The starting design is a nanobody of 124 residues, and it has no reliably predicted way of sitting on its target, a phage gp6-like head-tail connector protein.

Target sequence: MTTVTLEEAKLHMRVDHDEEDSYILGLIAAAETHVSMFLGDGLPDPMPAPVKAAVLLLVGDLYENRERQGDRTLTESTAYSMLLAPYRSMAVL

Starting design: QVQLVESGGGSVQAGGSLRLSCAASGSTSSLKLLAWFRQAPGKGREGVAVIAGQSAYGDAVKGRFTISQDNAKNTLYLQMNSLKPEDTAMYYCAAASSLNLGYDFLSPEQYDYWGQGTQVTVSS

Co-folded model of the target and the binder:
Amino acid sequence: MTTVTLEEAKLHMRVDHDEEDSYILGLIAAAETHVSMFLGDGLPDPMPAPVKAAVLLLVGDLYENRERQGDRTLTESTAYSMLLAPYRSMAVL
Amino acid sequence: QVQLVESGGGSVQAGGSLRLSCAASGSTSSLKLLAWFRQAPGKGREGVAVIAGQSAYGDAVKGRFTISQDNAKNTLYLQMNSLKPEDTAMYYCAAASSLNLGYDFLSPEQYDYWGQGTQVTVSS
């Protein structure tokens, strides 16, 4: 079900080991599910680069927030929203 | 409801191979995760492998075990190569119909449905 690969996510987060693969796979699945719901029409296939970038930003934020204990969320960020805006379903508006 | 039935367990000498199967029945179209776990005597359940489009493996089995499923998605497989005595355990098939973001995909708490298990014994 995931389109973003473990290798892509690990490169984005600069993870150089395999010890957290099952955890990171869970983050990818969560991020892709969230982006799918945000767009309103599921994930485009093949996945356009901006959509993949938004997924990777969310995975990275979830991975780092596990350790930081902050209250900031990427899903409220302008960059995340601007990456996804061209791909949201216009029928929803 | 989902029922999971494992098969393919048995005894093998170290260095050998086994292939486990898990037949799923019932409301299988709702399943989002499929995984193998194992439990050695006196230990907790340990995540072995999970498949959700991509596969991930526990550290102890990486490079030796391969999880797969057939195109109908009703059967899950675990190919176990280069078996070691420490792989001796009861092997369980597990499935989840929802994703719990609080749990790792190789955490037992992620999974709703469990099989009865199949014994794998690896002798030196």

All structures here, and every gain, loss or tie, come from computation rather than measurement. Residues are numbered sequentially along each chain, not by an antibody scheme. Each variant is built on the working design, the best so far, and compared with it.

We begin with Q54N in CDR2, together with D59N. Neither the binder's Gln54 nor its Asp59 has contacts we can assign. The pair is likely to be neutral for binding. Shortening one amide side chain and removing a negative charge leaves the placement uncertain, and the starting design stays.

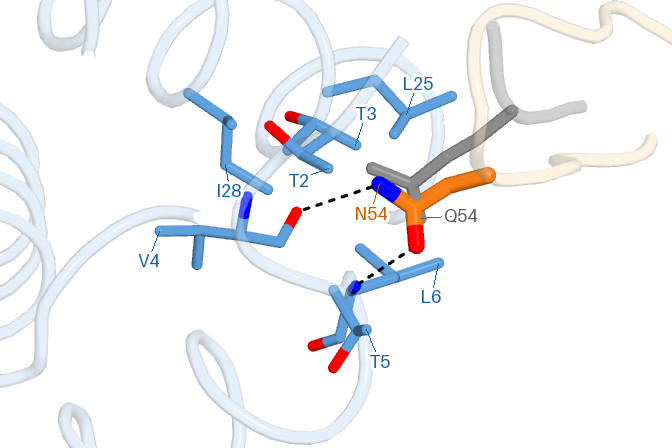
Q54N near target Thr2, Val4, Thr5 and Leu6, with the old side chain gray, the new one orange and target residues blue. Dashes in these pictures mark polar contacts in a single prediction; the text follows the consensus of the predictions, so the two can differ.

L106Y replaces the binder's Leu106, a CDR3 residue with no established partner, with a larger aromatic side chain. Against the target, this variant is predicted to perform worse than the working design. It too lacks a dependable placement, so contacts cannot explain the loss.

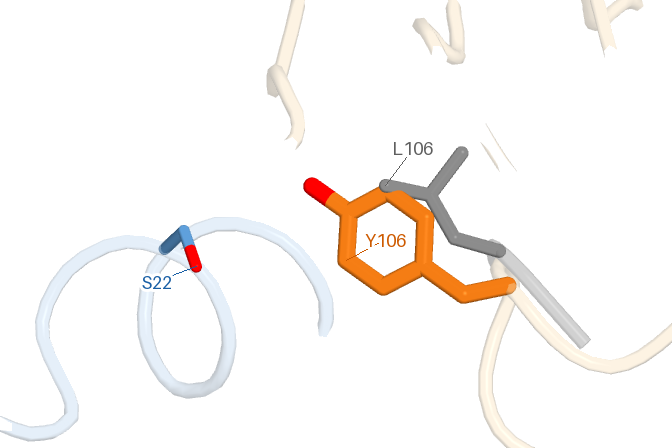
L106Y beside target Ser22, with the old binder laid onto the new pose.

The next variant combines A56N in CDR2 with F105I in CDR3. The contacts of the binder's Ala56 and Phe105 are unknown. The computed verdict on binding is unfavorable. No clear interface emerges, and we cannot say which change is responsible.

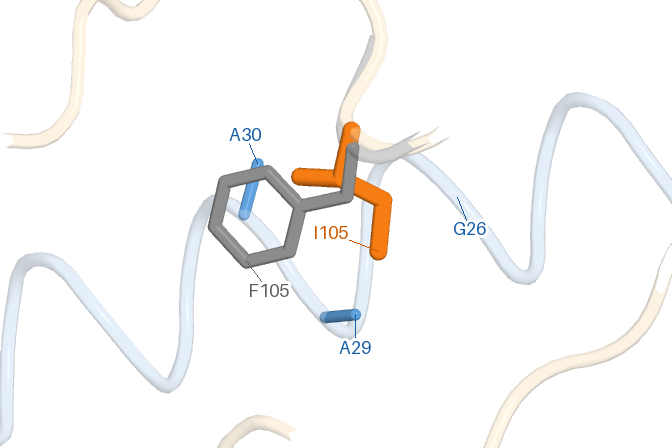
F105I near target Gly26, Ala29 and Ala30, with the old binder laid onto the new pose.

F105L changes the same unplaced phenylalanine on its own. Carrying F105L, the binder is predicted to bind better, and this becomes the working design. It now has a defined position, with its Leu105 resting against Ser22, Leu25 and Gly26 on a target helix. Glycine has no side chain and so leaves a shallow hollow on a helix face. Leucine plausibly fits there more easily than a rigid phenyl ring.

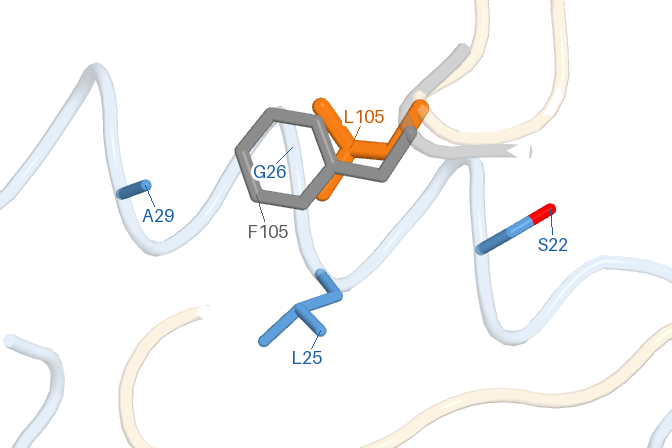
F105L with target Ser22, Leu25, Gly26 and Ala29.

Now consider L101F with L105R, both in CDR3. The binder's Leu101 lies against target Ala30, and its Leu105 covers the patch around Gly26. The predicted effect on target engagement is a large reduction. The binder loses its defined position. A charged arginine on a largely nonpolar patch is one possible cause, and extra bulk beside Ala30 is another.

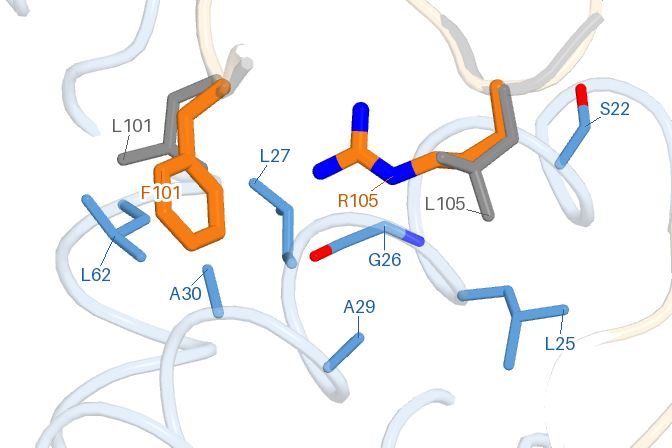
L101F and L105R near target Ser22, Leu25, Gly26 and Ala30, with the variant laid onto the earlier design's pose.

V50M and Q54I both alter CDR2. The binder's Val50 only grazes target Ser22. Its Gln54 hydrogen-bonds to target Thr2 and to the backbone of Val4 and Leu6, while leaning on Thr5 and Leu25. For this pair, predicted binding is much lower. The placement becomes uncertain. Isoleucine cannot make glutamine's side-chain hydrogen bonds, which may explain the loss, though the longer methionine could also contribute.

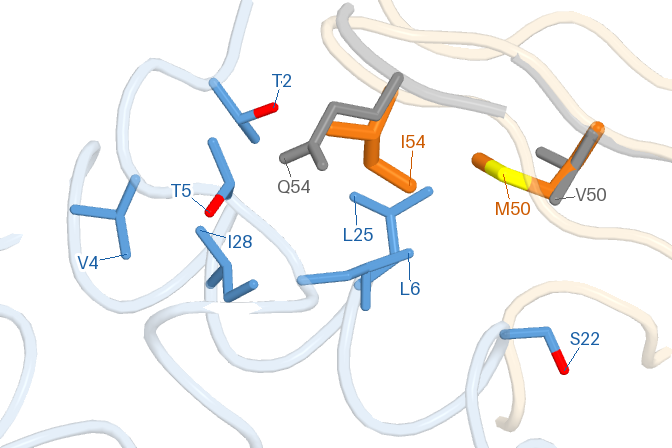
Q54I and V50M near target Thr2, Val4, Leu6, Ser22 and Leu25, with the variant laid onto the earlier design's pose.

A52W and G53K enlarge neighboring CDR2 residues. The binder's Ala52 makes only glancing contact with target Thr2 and Leu25, as does its Gly53 with Met1 and Thr2. The pair is likely to be highly beneficial for binding, and both changes join F105L in the working design. Trp52 lies across target Ile28, Ala29 and Glu32. Lys53 runs along Met1 and Thr3, hydrogen-bonds to the Thr2 backbone and forms a salt bridge with Glu32. The gain probably comes from filling unused space and pairing opposite charges, although we cannot divide the credit between the changes.

The rest of the interface adjusts. The binder's Gln54 gains contact with target Leu6 and loses its hydrogen bond to Thr2, while its Leu99 leaves Ala30. Its Leu105 trades packing against target Ser22 for a hydrogen bond between their backbones.

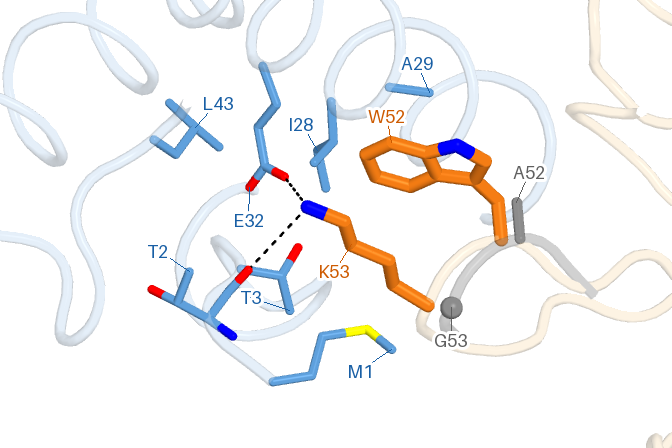
A52W and G53K with target Met1, Thr2, Thr3, Ile28, Ala29 and Glu32.

D104H changes the binder's Asp104 in CDR3, which hydrogen-bonds to target Ser22 and nestles against Ser22 and Tyr23. Against the target, this variant is expected to perform far worse than the working design. His104 keeps only the Tyr23 contact, and the neighboring Leu105 loses its backbone bond to Ser22. The compact carboxylate seems to hold this part of the loop against the helix in a way the ring cannot.

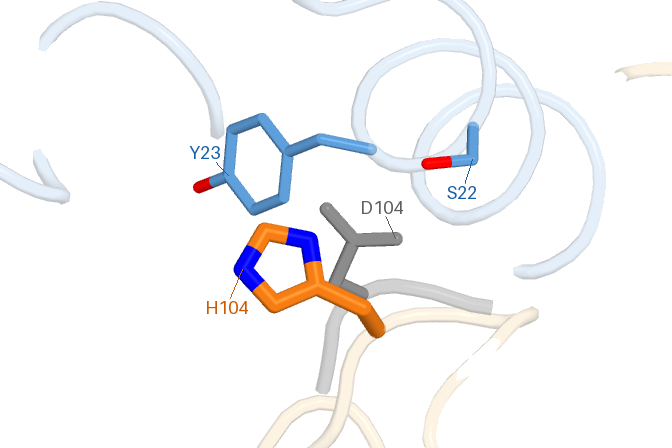
D104H with target Ser22 and Tyr23.

L105H puts a polar ring in place of the binder's Leu105, which contacts target Leu25 and Gly26 and bonds to the Ser22 backbone. The computed call on binding is strongly unfavorable. No trustworthy placement remains. As with the original phenylalanine, a flat ring may be the wrong shape, and histidine is also less hydrophobic than leucine.

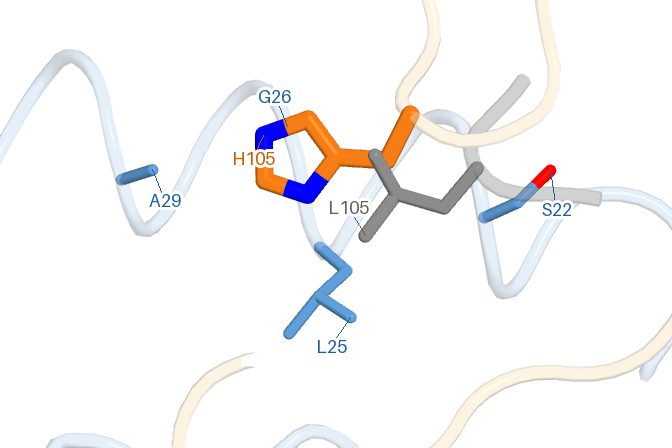
L105H with target Ser22, Leu25, Gly26 and Ala29.

L105N replaces that same leucine over target Leu25 and Gly26 with an amide of similar shape. Carrying L105N, the binder is predicted to bind far worse than the working design. Asn105 hydrogen-bonds to the target's Ser22 backbone but no longer covers Leu25 or Gly26, and the binder's Asp104 loses its snug fit against Ser22 and Tyr23. Shape alone appears insufficient without a nonpolar surface.

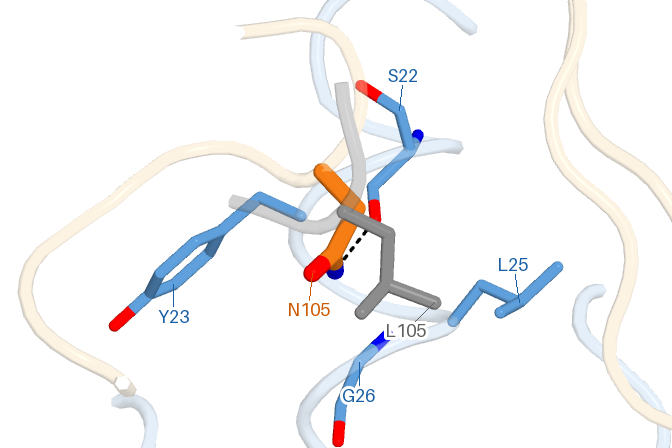
L105N with target Ser22, Tyr23, Leu25 and Gly26.

Next come W52F and K53Y. The binder's Trp52 covers target Ile28, Ala29 and Glu32, and its Lys53 links the first residues of the target chain to Glu32. The modelled effect on target engagement is a steep drop. The binder's position can no longer be assigned. A smaller ring and a missing positive charge could each matter, and this variant cannot separate them.

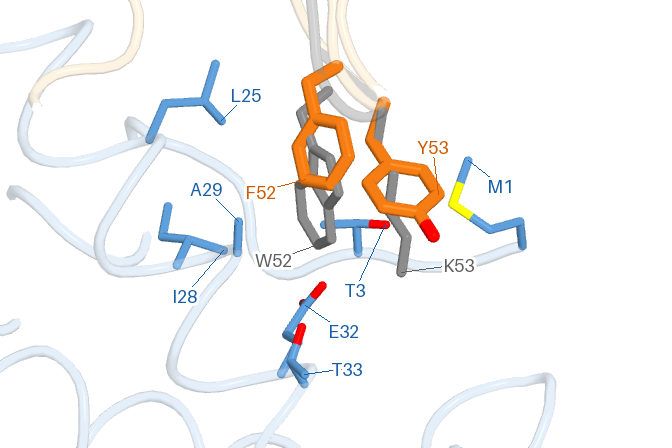
W52F and K53Y with target Met1, Thr3, Ile28, Ala29 and Glu32.

A56L comes paired with L105V. The binder's Ala56 sits against target Asp21 and Ser22, and its Leu105 against Leu25 and Gly26. For this pair, predicted binding is lower. Leu56 keeps the alanine's contacts and adds Leu25. Val105 retains the backbone bond and touches Ser22 and Leu25, but not Gly26. Elsewhere, the binder's Leu99 regains target Ala30, its Gln54 loses packing with Leu6, and its framework Lys62 loses a hydrogen bond to the Asp18 backbone. Valine may be too short, or the larger residue at 56 may nudge the binder aside.

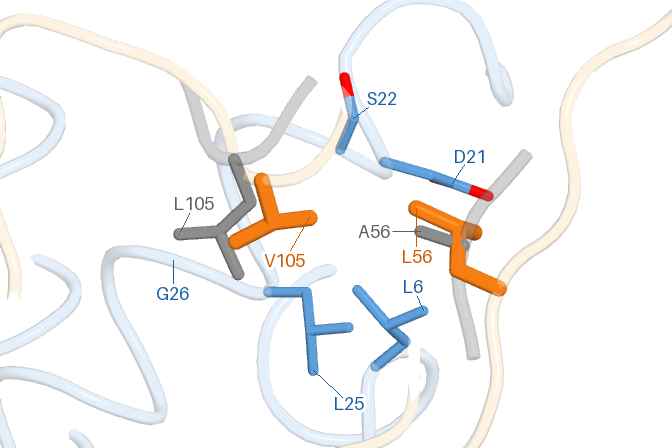
A56L and L105V with target Leu6, Asp21, Ser22, Leu25 and Gly26.

K53Y is now made alone, replacing the binder lysine that touches target Met1 and Thr3 and bonds to Thr2 and Glu32. It is likely to be highly detrimental to binding. Tyr53 still lies along Met1 and Thr3, but both the hydrogen bond and the salt bridge are gone. We infer that lysine's polar interactions matter beyond the space it fills. Since this change suffices for a large loss, the earlier pairing tells us little about W52F.

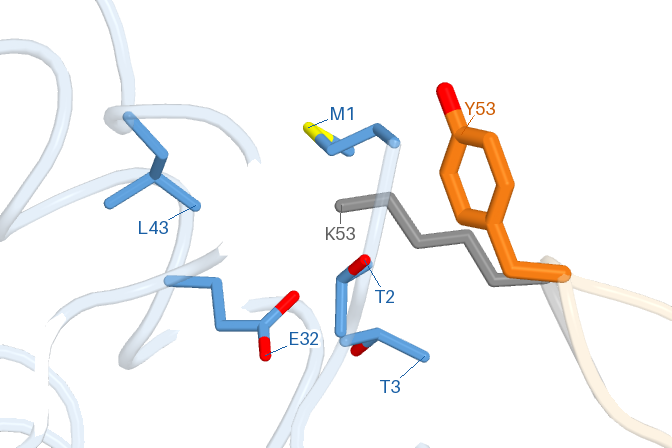
K53Y with target Met1, Thr2, Thr3 and Glu32.

V50I adds one carbon to the binder's Val50, which brushes target Ser22 and Leu25. Against the target, this variant is predicted to perform on par with the working design, so valine stays. Ile50 makes equally light contact. The binder's Leu99 picks up target Ala30 and its Asp104 bonds to the Tyr23 backbone, while its Leu105 loses the backbone bond to Ser22. These shifts may offset one another, and that backbone bond appears not to be essential.

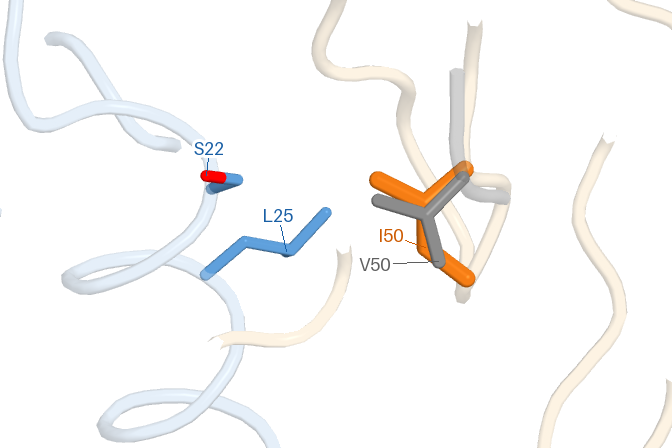
V50I with target Ser22 and Leu25.

W52V and L105T shrink the binder's Trp52, over target Ile28, Ala29 and Glu32, and its Leu105, over Leu25 and Gly26. The computed verdict on binding is unfavorable. Val52 touches only Leu25, and Thr105 keeps just a hydrogen bond to the Ser22 backbone. The binder's Leu99 gains target Gly26 and Ala30, while its Gln54 loses packing with Leu6. Reduced coverage at either site could account for the loss. The contacts do not clearly explain why it is milder than with L105N.

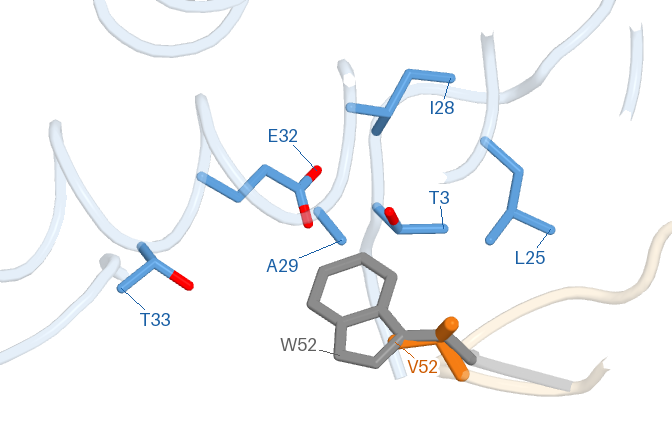
W52V with target Leu25, Ile28, Ala29 and Glu32.

A56H and D104G change the binder's Ala56, next to target Asp21 and Ser22, and its Asp104, which bonds to Ser22 and touches Tyr23. Carrying both, the binder is expected to bind far worse than the working design. Its placement is no longer dependable. Glycine removes the carboxylate and loosens the loop, and histidine may crowd position 56, so either could be responsible.

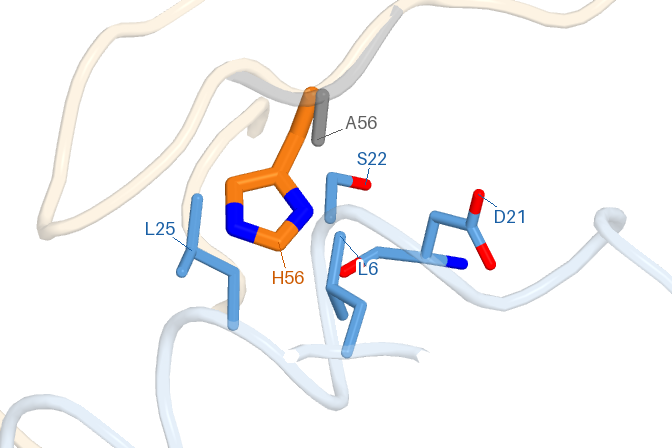
A56H near target Leu6, Asp21, Ser22 and Leu25, with the variant laid onto the earlier design's pose.

The best design overall carries F105L, A52W and G53K. It is predicted to bind far better than the starting design, with moderate confidence in the modelled interface.

Final design: QVQLVESGGGSVQAGGSLRLSCAASGSTSSLKLLAWFRQAPGKGREGVAVIWKQSAYGDAVKGRFTISQDNAKNTLYLQMNSLKPEDTAMYYCAAASSLNLGYDLLSPEQYDYWGQGTQVTVSS

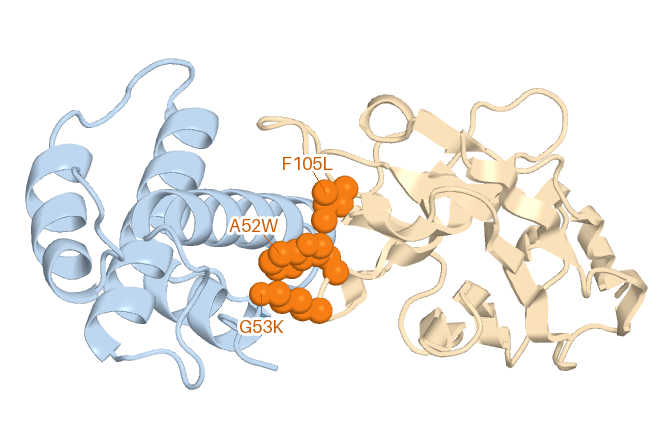
The whole final complex, with the target pale blue, the binder pale orange and the side chains that differ from the start as orange spheres.

The predictions favor a binder that covers the target's helix face from Asp21 to Glu32 and also grips the start of its chain. The clearest preferences, each backed by single changes, are leucine at binder position 105 over target Leu25 and Gly26, aspartate at 104 to hydrogen-bond with Ser22, and lysine at 53 to reach Glu32 and the Thr2 backbone. Paired changes also point, less firmly, to a broad tryptophan at 52 over Ile28 and Ala29, a glutamine at 54 to bond with the Val4 and Leu6 backbone, and a small residue at 56. The binder's Lys62, Leu99 and Leu106 complete the interface at target Asp18, Ala29 and Ser22, and position 50 accepts valine or isoleucine.

The predictions argue against rings or polar side chains at 105, and against giving up the charged residues at 53 and 104. They also suggest caution about shrinking 52, making 54 nonpolar or enlarging 56.